The starting design is a 94-residue minibinder that sits against the strands and loops of its target, a winged helix-turn-helix domain-containing protein from an unclassified Nostoc. All structures and outcomes described here are computed, and none has been measured.

Target sequence: MSWSLLQQNRKEKALLLESEQKRLQLVLLELIEQNAGRITVLQLAKKAEISTQLAKQYLDEKAKELNANFEVNEEGNVLYHFS

Starting design: MSLKIDEKEAKRSLKIVKKGFEKNPEDFPNMPPDLSPKRFEELAKRFEENLDEGVKLVKKRLEEKEKEGYSRKSFNSNAAPVLVFDALIELAKQ

Folding the sequences together gives this model.
């Protein structure tokens, strides 16, 4: 208990964010491989065990970074296509 | 090549937007937290009644999305429903 609770909490959050980003990236890469690059928000949320809100935020950021195409299929499902 | 949209494609895209709104409206980019089904229906009707203005709005929103950091490649013809939905939300602000 040498750290103040506030200092320890801030350091743990920073490490968690780095670890979480690495984990989400690995999960996304697996999904890209498994789905020929076509990913839904729900697929990521399920596989990474995160909320759909966080999954959507993550995919929106990665779509910008990786220049993903948006697609909407005949049934109205929004897809992120990473080629 | 970036998105090229005319009134025919905008009307077709609106049908797909309606299906997507029924199914998972939260998946659309820019979905506001308080958009009721009744309000959505009103916006869709206004868009369909004024397709020429709707197309202009879609093109304006595409330019604004590029300023937000999206590449033009991200919005090809398969993405037209995403931009039509975004235009409906923008129409609500007018």
């Amino acid at each position: 208990m040498s750290w103040s609770l506030l200092q320890q909490n801030r350091k743990e959050k920073a490490l968690l964010l780095e670890s979480e980003q690495k984990r989400l990236q690995l999960v996304l890469l697996e999904l890209i491989e498994q789905n020929a690059g076509r990913i839904t928000v729900l697929q990521l949320a399920k596989k990474a065990e995160i909320s759909t809100q966080l999954a959507k935020q993550y995919l929106d950021e990665k779509a910008k970074e990786l220049n993903a195409n948006f697609e909407v299929n005949e049934e109205g499902n929004v897809l992120y296509h990473f080629s | 090549m970036s998105l090229k949209i005319d009134e025919k494609e905008a009307k077709r895209s609106l049908k797909i937007v309606k299906k997507g709104f029924e199914k998972n409206p939260e998946d659309f980019p820019n979905m506001p937290p308080d958009l009721s089904p009744k309000r959505f229906e009103e916006l869709a009707k206004r868009f369909e009644e004024n397709l020429d203005e709707g197309v202009k709005l879609v093109k304006k929103r595409l330019e604004e999305k590029e300023k937000e950091g999206y590449s033009r490649k991200s919005f090809n013809s398969n993405a037209a429903p995403v931009l039509v939905f975004d235009a409906l939300i923008e129409l609500a602000k007018q």

The interface centers on the target's strand around Phe70 and Val72 and the turn that follows it. From the binder's first helix, Ile16 rests on target Val72, while Lys19 and Lys23 make polar contacts around the turn. In the next binder loop, Asp27 and Phe28 lie against target Val78, and Pro29 against target Phe70. A second binder segment, from Tyr70 to Pro81, follows the strand, with Asn78 hydrogen-bonded backbone to backbone with target Val72.

## Round 1: Ser74

Methionine in place of Ser74 is predicted to be neutral. This binder loop position keeps its backbone hydrogen bond with target Phe70, but trades a hydrogen bond to the backbone of target Ala68 for packing against Ala63, Lys64, Asn67 and Ala68. The wider contact may simply offset the lost bond, and the starting design remains the current lead.

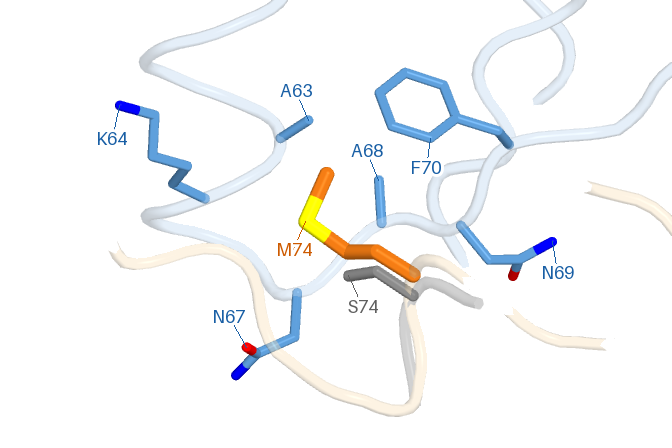
Methionine (orange) in place of Ser74 (gray), with target residues including Lys64, Ala68 and Phe70 in blue. Dashes in these pictures mark polar contacts in a single prediction; a bond that most other predictions lack is treated as absent in the text.

## Round 2: Lys23

With serine in place of Lys23, in the first helix, the design scores level with the current lead. The lysine forms a salt bridge with target Glu75 and a hydrogen bond to target Asn77, whereas the short serine only grazes Glu75. Binder Glu68 also loses its backbone hydrogen bond to target Lys64. These polar contacts seem to add little here, perhaps because water competes for them. Lysine stays.

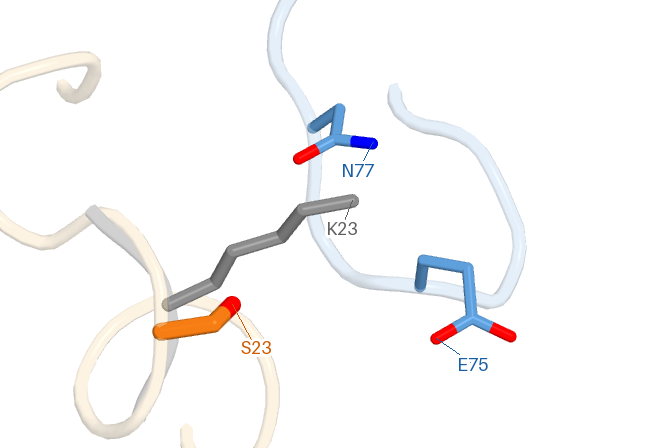
Serine in place of Lys23, with target Glu75 and Asn77.

## Round 3: Asn76

Serine in place of Asn76 leaves predicted affinity about the same and is not kept. The loop asparagine brushes target Asn69 and Phe70, and serine brushes only Phe70, so there is probably little to lose in this pose.

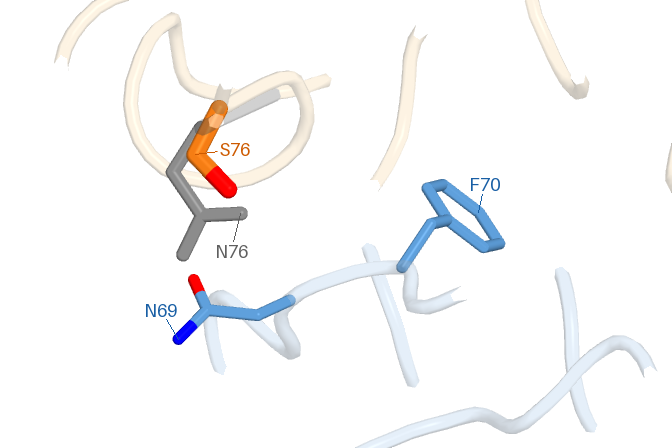
Serine in place of Asn76, with target Asn69 and Phe70.

## Round 4: Phe28

Aspartate in place of Phe28 is computed to be neutral. The ring's contact with target Val78 disappears, and aspartate finds no lasting partner. Binder Asp27 also leaves Val78, and binder Asn78 loses its backbone bond with target Val72. New contacts may compensate, as binder Pro29 meets target Val41 and binder Asn30 meets target Lys56. The current lead is unchanged.

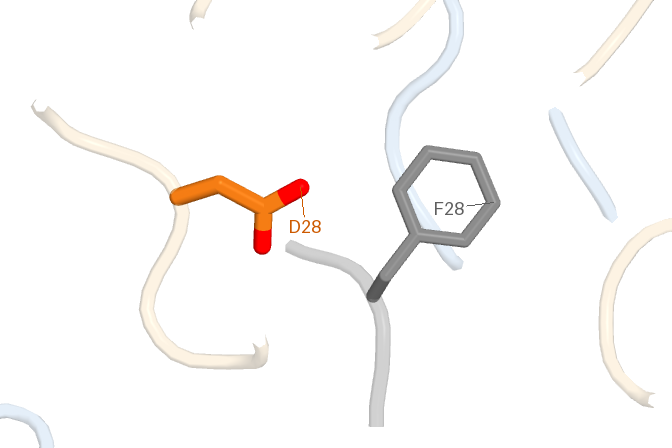
Aspartate in place of Phe28, with the old binder laid onto the new pose and no target residue near enough to draw.

## Round 5: Ile16

Predicted affinity rises sharply with tryptophan in place of Ile16. From the first helix, isoleucine reaches only target Val72, while the indole spreads across Val72, Asn73 and Glu74. The pose shifts: binder Lys23 gains a hydrogen bond to the backbone of target Glu75, and binder Phe28 reaches Val72. Binder Tyr70 moves from target Lys64 and Phe70 to Asn69, and binder Glu68 releases Lys64.

A broad, flat ring probably covers the end of the strand better than a compact branched side chain, although the new pose may also contribute. This variant becomes the current lead.

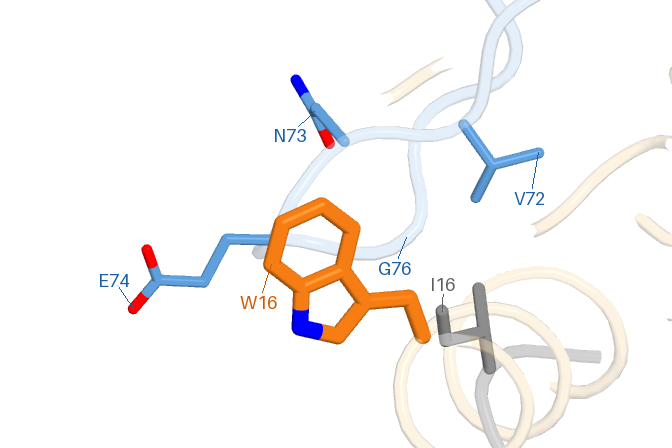
Tryptophan in place of Ile16, with target Val72, Asn73, Glu74 and Gly76.

## Round 6: Ser13

Leucine in place of Ser13 scores far below the current lead and is discarded. Neither residue holds a contact with the target, so the interface does not explain the loss. Position 13 lies about one helical turn from binder Trp16, and added bulk might disturb the binder's own packing.

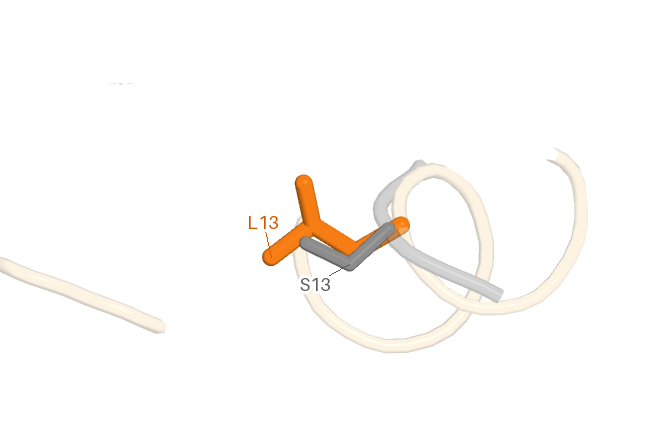
Leucine in place of Ser13, with no target residue close enough to show.

## Round 7: Gly20

Alanine in place of Gly20 is predicted to destabilize the complex greatly. The glycine, in the first helix, just skims target Gly76, and alanine presses against it. The binder shifts, bringing its Asn24 and Asp27 to target Leu42, and Asp27 to target Thr40 as well. It loses the contacts of its Phe28 with target Val72 and its Tyr70 with target Asn69, along with a hydrogen bond from its Asn76 to target Glu71. Even a methyl group appears too large for this close approach, and glycine is retained.

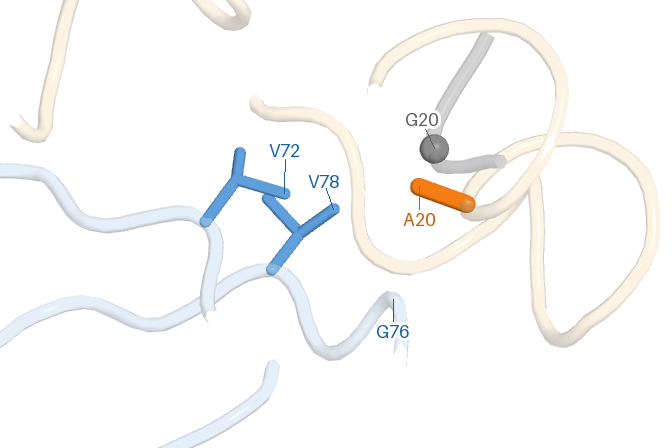
Alanine in place of Gly20, with target Val72, Gly76 and Val78.

## Round 8: Tyr70

Asparagine in place of Tyr70 is predicted to be neutral. This loop position exchanges packing against target Asn69 for a hydrogen bond to target Asn67, which suggests that this edge of the interface accepts either kind of contact. The mutation is not carried forward.

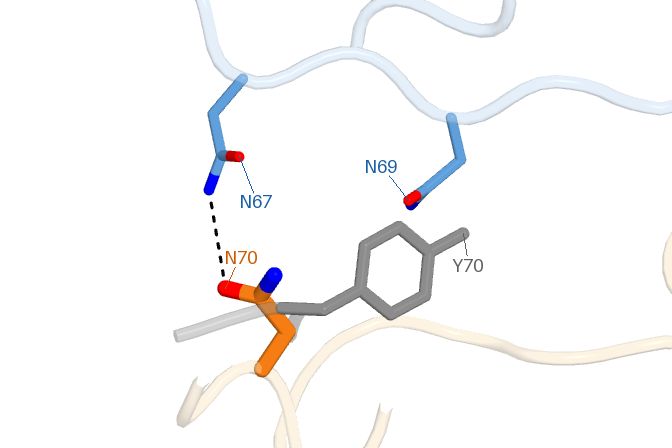
Asparagine in place of Tyr70, with target Asn67 and Asn69.

## Round 9: Pro29

Serine in place of Pro29 is computed to be highly unfavorable. Proline lies against target Phe70, but the serine variant cannot be placed reliably on the target, so its contacts are unknown. Proline plausibly supplies both a nonpolar face for the aromatic ring and stiffness for the binder loop, and it stays.

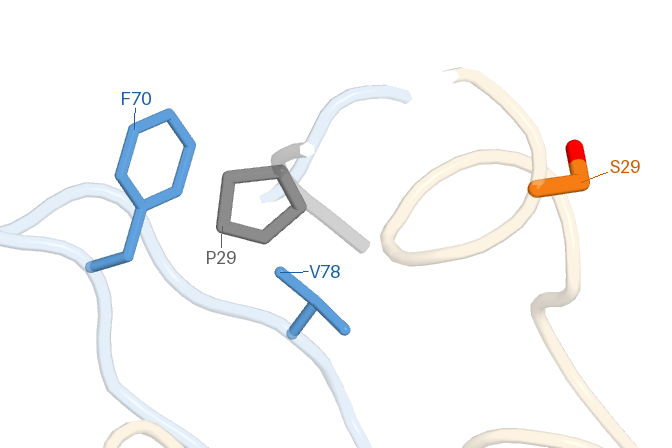
Serine in place of Pro29, laid onto the earlier design's pose, with target Phe70 and Val78.

## Round 10: Val82

With arginine in place of Val82, predicted affinity falls steeply. Valine, in the fourth helix, fits against target Phe70 and Glu71. Arginine keeps the Phe70 contact and hydrogen-bonds to target Asn69, but forms no salt bridge with Glu71. Binder Tyr70 loses its contact with Asn69, and binder Asn76 its bond to Glu71. The long, charged side chain seems to unsettle its neighbors, and valine is kept.

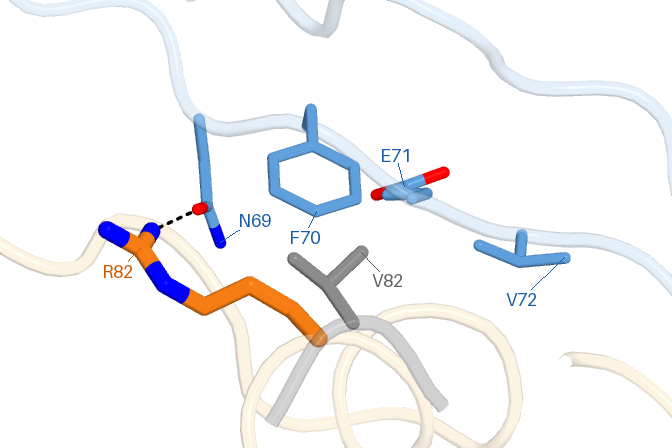
Arginine in place of Val82, with target Asn69, Phe70, Glu71 and Val72.

## Round 11: Asp27

Leucine in place of Asp27 is predicted to be beneficial. The loop aspartate touches only target Val78, whereas leucine also reaches target Val41 and Lys56. The two valines and the hydrocarbon part of the lysine offer a nonpolar patch, which probably suits leucine better than a carboxylate that is costly to strip of water. Leu27 joins Trp16 in the current lead.

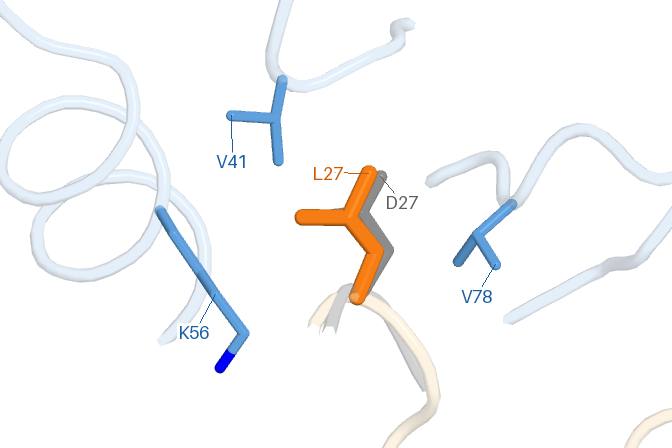
Leucine in place of Asp27, with target Val41, Lys56 and Val78.

## Round 12: Asn78

Aspartate in place of Asn78 scores far below the current lead. The backbone hydrogen bond with target Val72 survives, but this loop residue no longer packs against target Val72 or Asn73, and it now holds a negative charge beside target Glu71. Since the two side chains are similar in shape, repulsion is the likely cause. Asparagine remains.

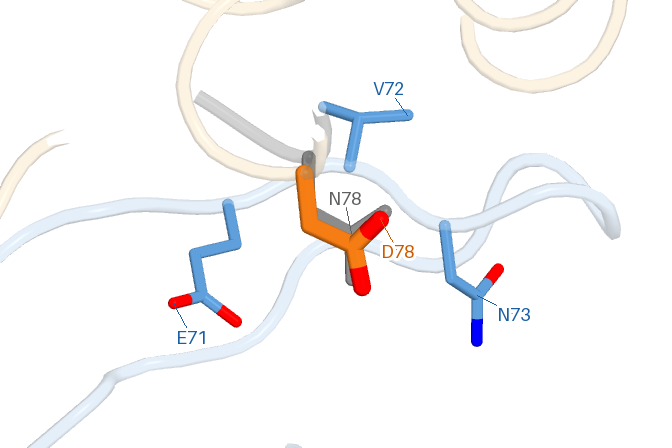
Aspartate in place of Asn78, with target Glu71, Val72 and Asn73.

## Round 13: Binder Lys56

Proline in place of the binder's Lys56 is predicted to be deleterious and is set aside. Neither residue has a persistent target contact that could account for this. The position lies in the third helix, which proline may weaken because it lacks a backbone amide hydrogen.

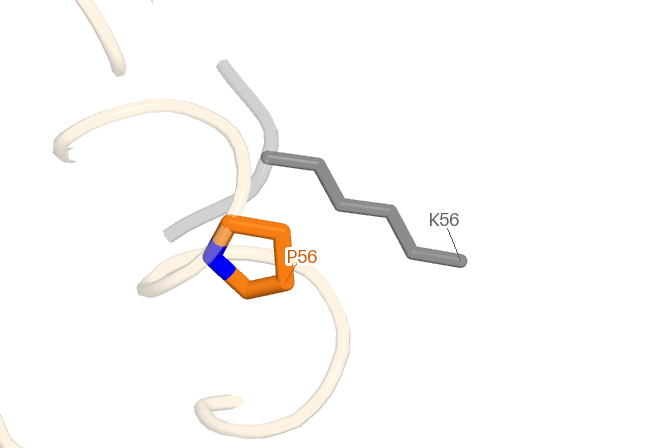
Proline in place of binder Lys56, with no target residue within drawing distance.

## Round 14: Gly20

Alanine in place of Gly20, now tested alongside Leu27, is computed to be strongly unfavorable. Alanine again bears on target Gly76. This time binder Leu27 loses target Lys56 and Val78, and binder Asn78 stops packing against target Val72. The lost contacts differ from those in round 7, but both results fit a need for minimal bulk opposite Gly76. The current lead stands.

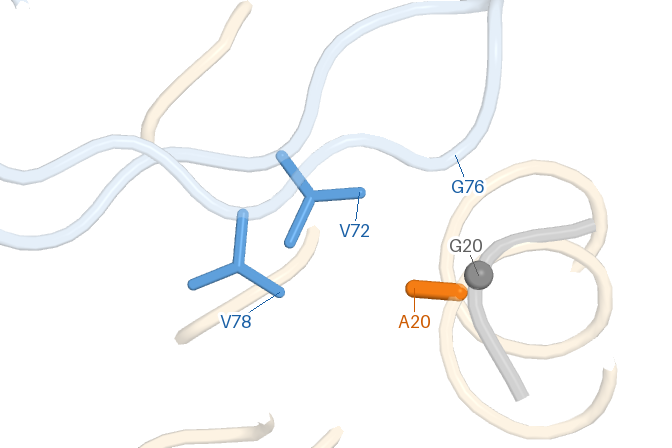
Alanine in place of Gly20 in the Leu27 design, with target Val72, Gly76 and Val78.

## Round 15: Pro81

Valine in place of Pro81 brings a large fall in predicted affinity. Both residues touch target Val72 from the fourth helix. Binder Ser74 gains a backbone hydrogen bond to target Asn69, but binder Leu27 parts from target Lys56 and Val78. Proline's shape may help seat the two binding segments together, and it is retained.

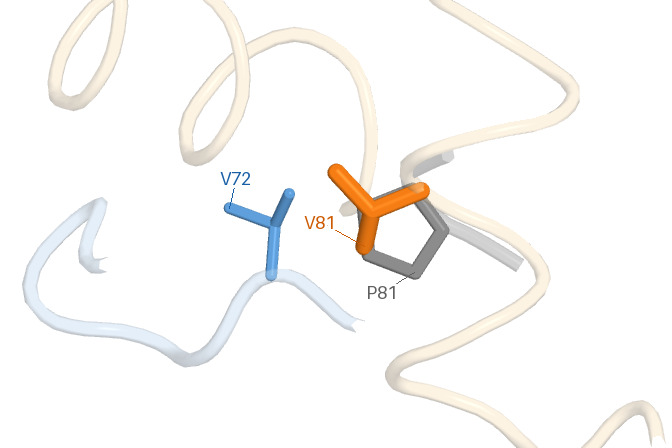
Valine in place of Pro81, with target Val72.

## Round 16: Pro29

Glycine in place of Pro29 is predicted to destabilize the complex severely and is not adopted. The position loses target Phe70 and merely grazes target Lys56. As the pose shifts, binder Trp16 leaves target Val72, and binder Tyr70 returns to target Lys64 and Phe70. Binder Lys23 exchanges its hydrogen bonds to target Glu75 and Asn77 for a salt bridge with Glu75. As with serine, the loss of proline's ring and rigidity is a plausible cause.

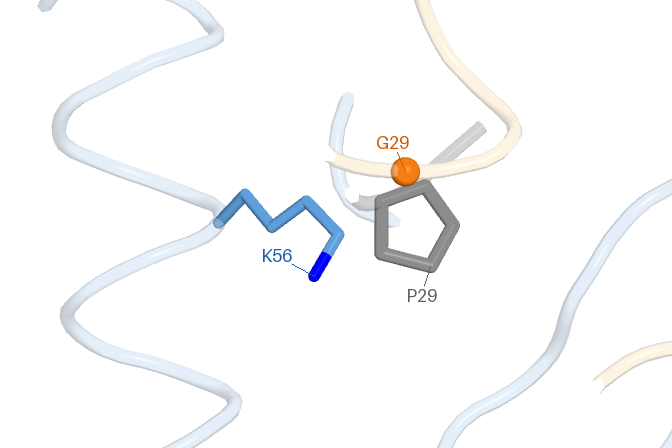
Glycine in place of Pro29, with the old binder laid onto the new pose and target Lys56 shown.

## The resulting design

The best design carries tryptophan in place of Ile16 and leucine in place of Asp27. It scores far above the start, and its interface is predicted with confidence.

Final design: MSLKIDEKEAKRSLKWVKKGFEKNPELFPNMPPDLSPKRFEELAKRFEENLDEGVKLVKKRLEEKEKEGYSRKSFNSNAAPVLVFDALIELAKQ

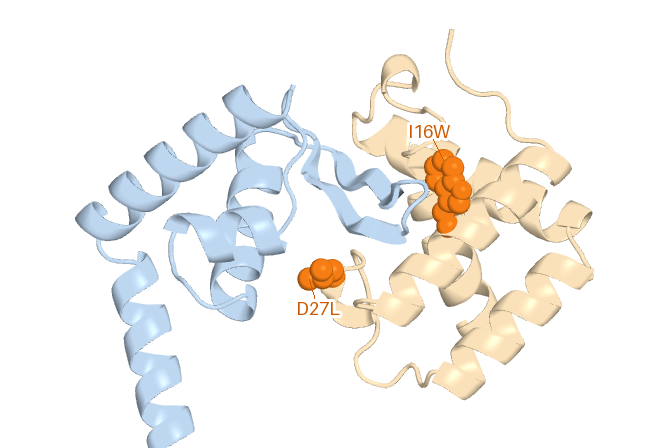
The whole final complex, with the target pale blue, the binder pale orange, and binder Trp16 and Leu27 as orange spheres.

The predictions favor a binder that covers the target's nonpolar surface, with a broad aromatic side chain at position 16 over target Val72 to Glu74 and an aliphatic one at position 27 against target Val41, Lys56 and Val78. Along the strand, they favor prolines at binder positions 29 and 81, facing target Phe70 and Val72 respectively, a compact nonpolar residue at 82, and a neutral amide at 78. Glycine is preferred at binder position 20, opposite target Gly76. Binder positions 23, 28, 70, 74 and 76 each tolerate the one mutation tried, although all but 70 are tested only before Trp16 shifts the pose.

The predictions argue against added bulk at binder positions 13 and 20, a negative charge beside target Glu71, arginine at binder position 82, replacement of either interface proline, and a new proline at position 56 in the binder's third helix.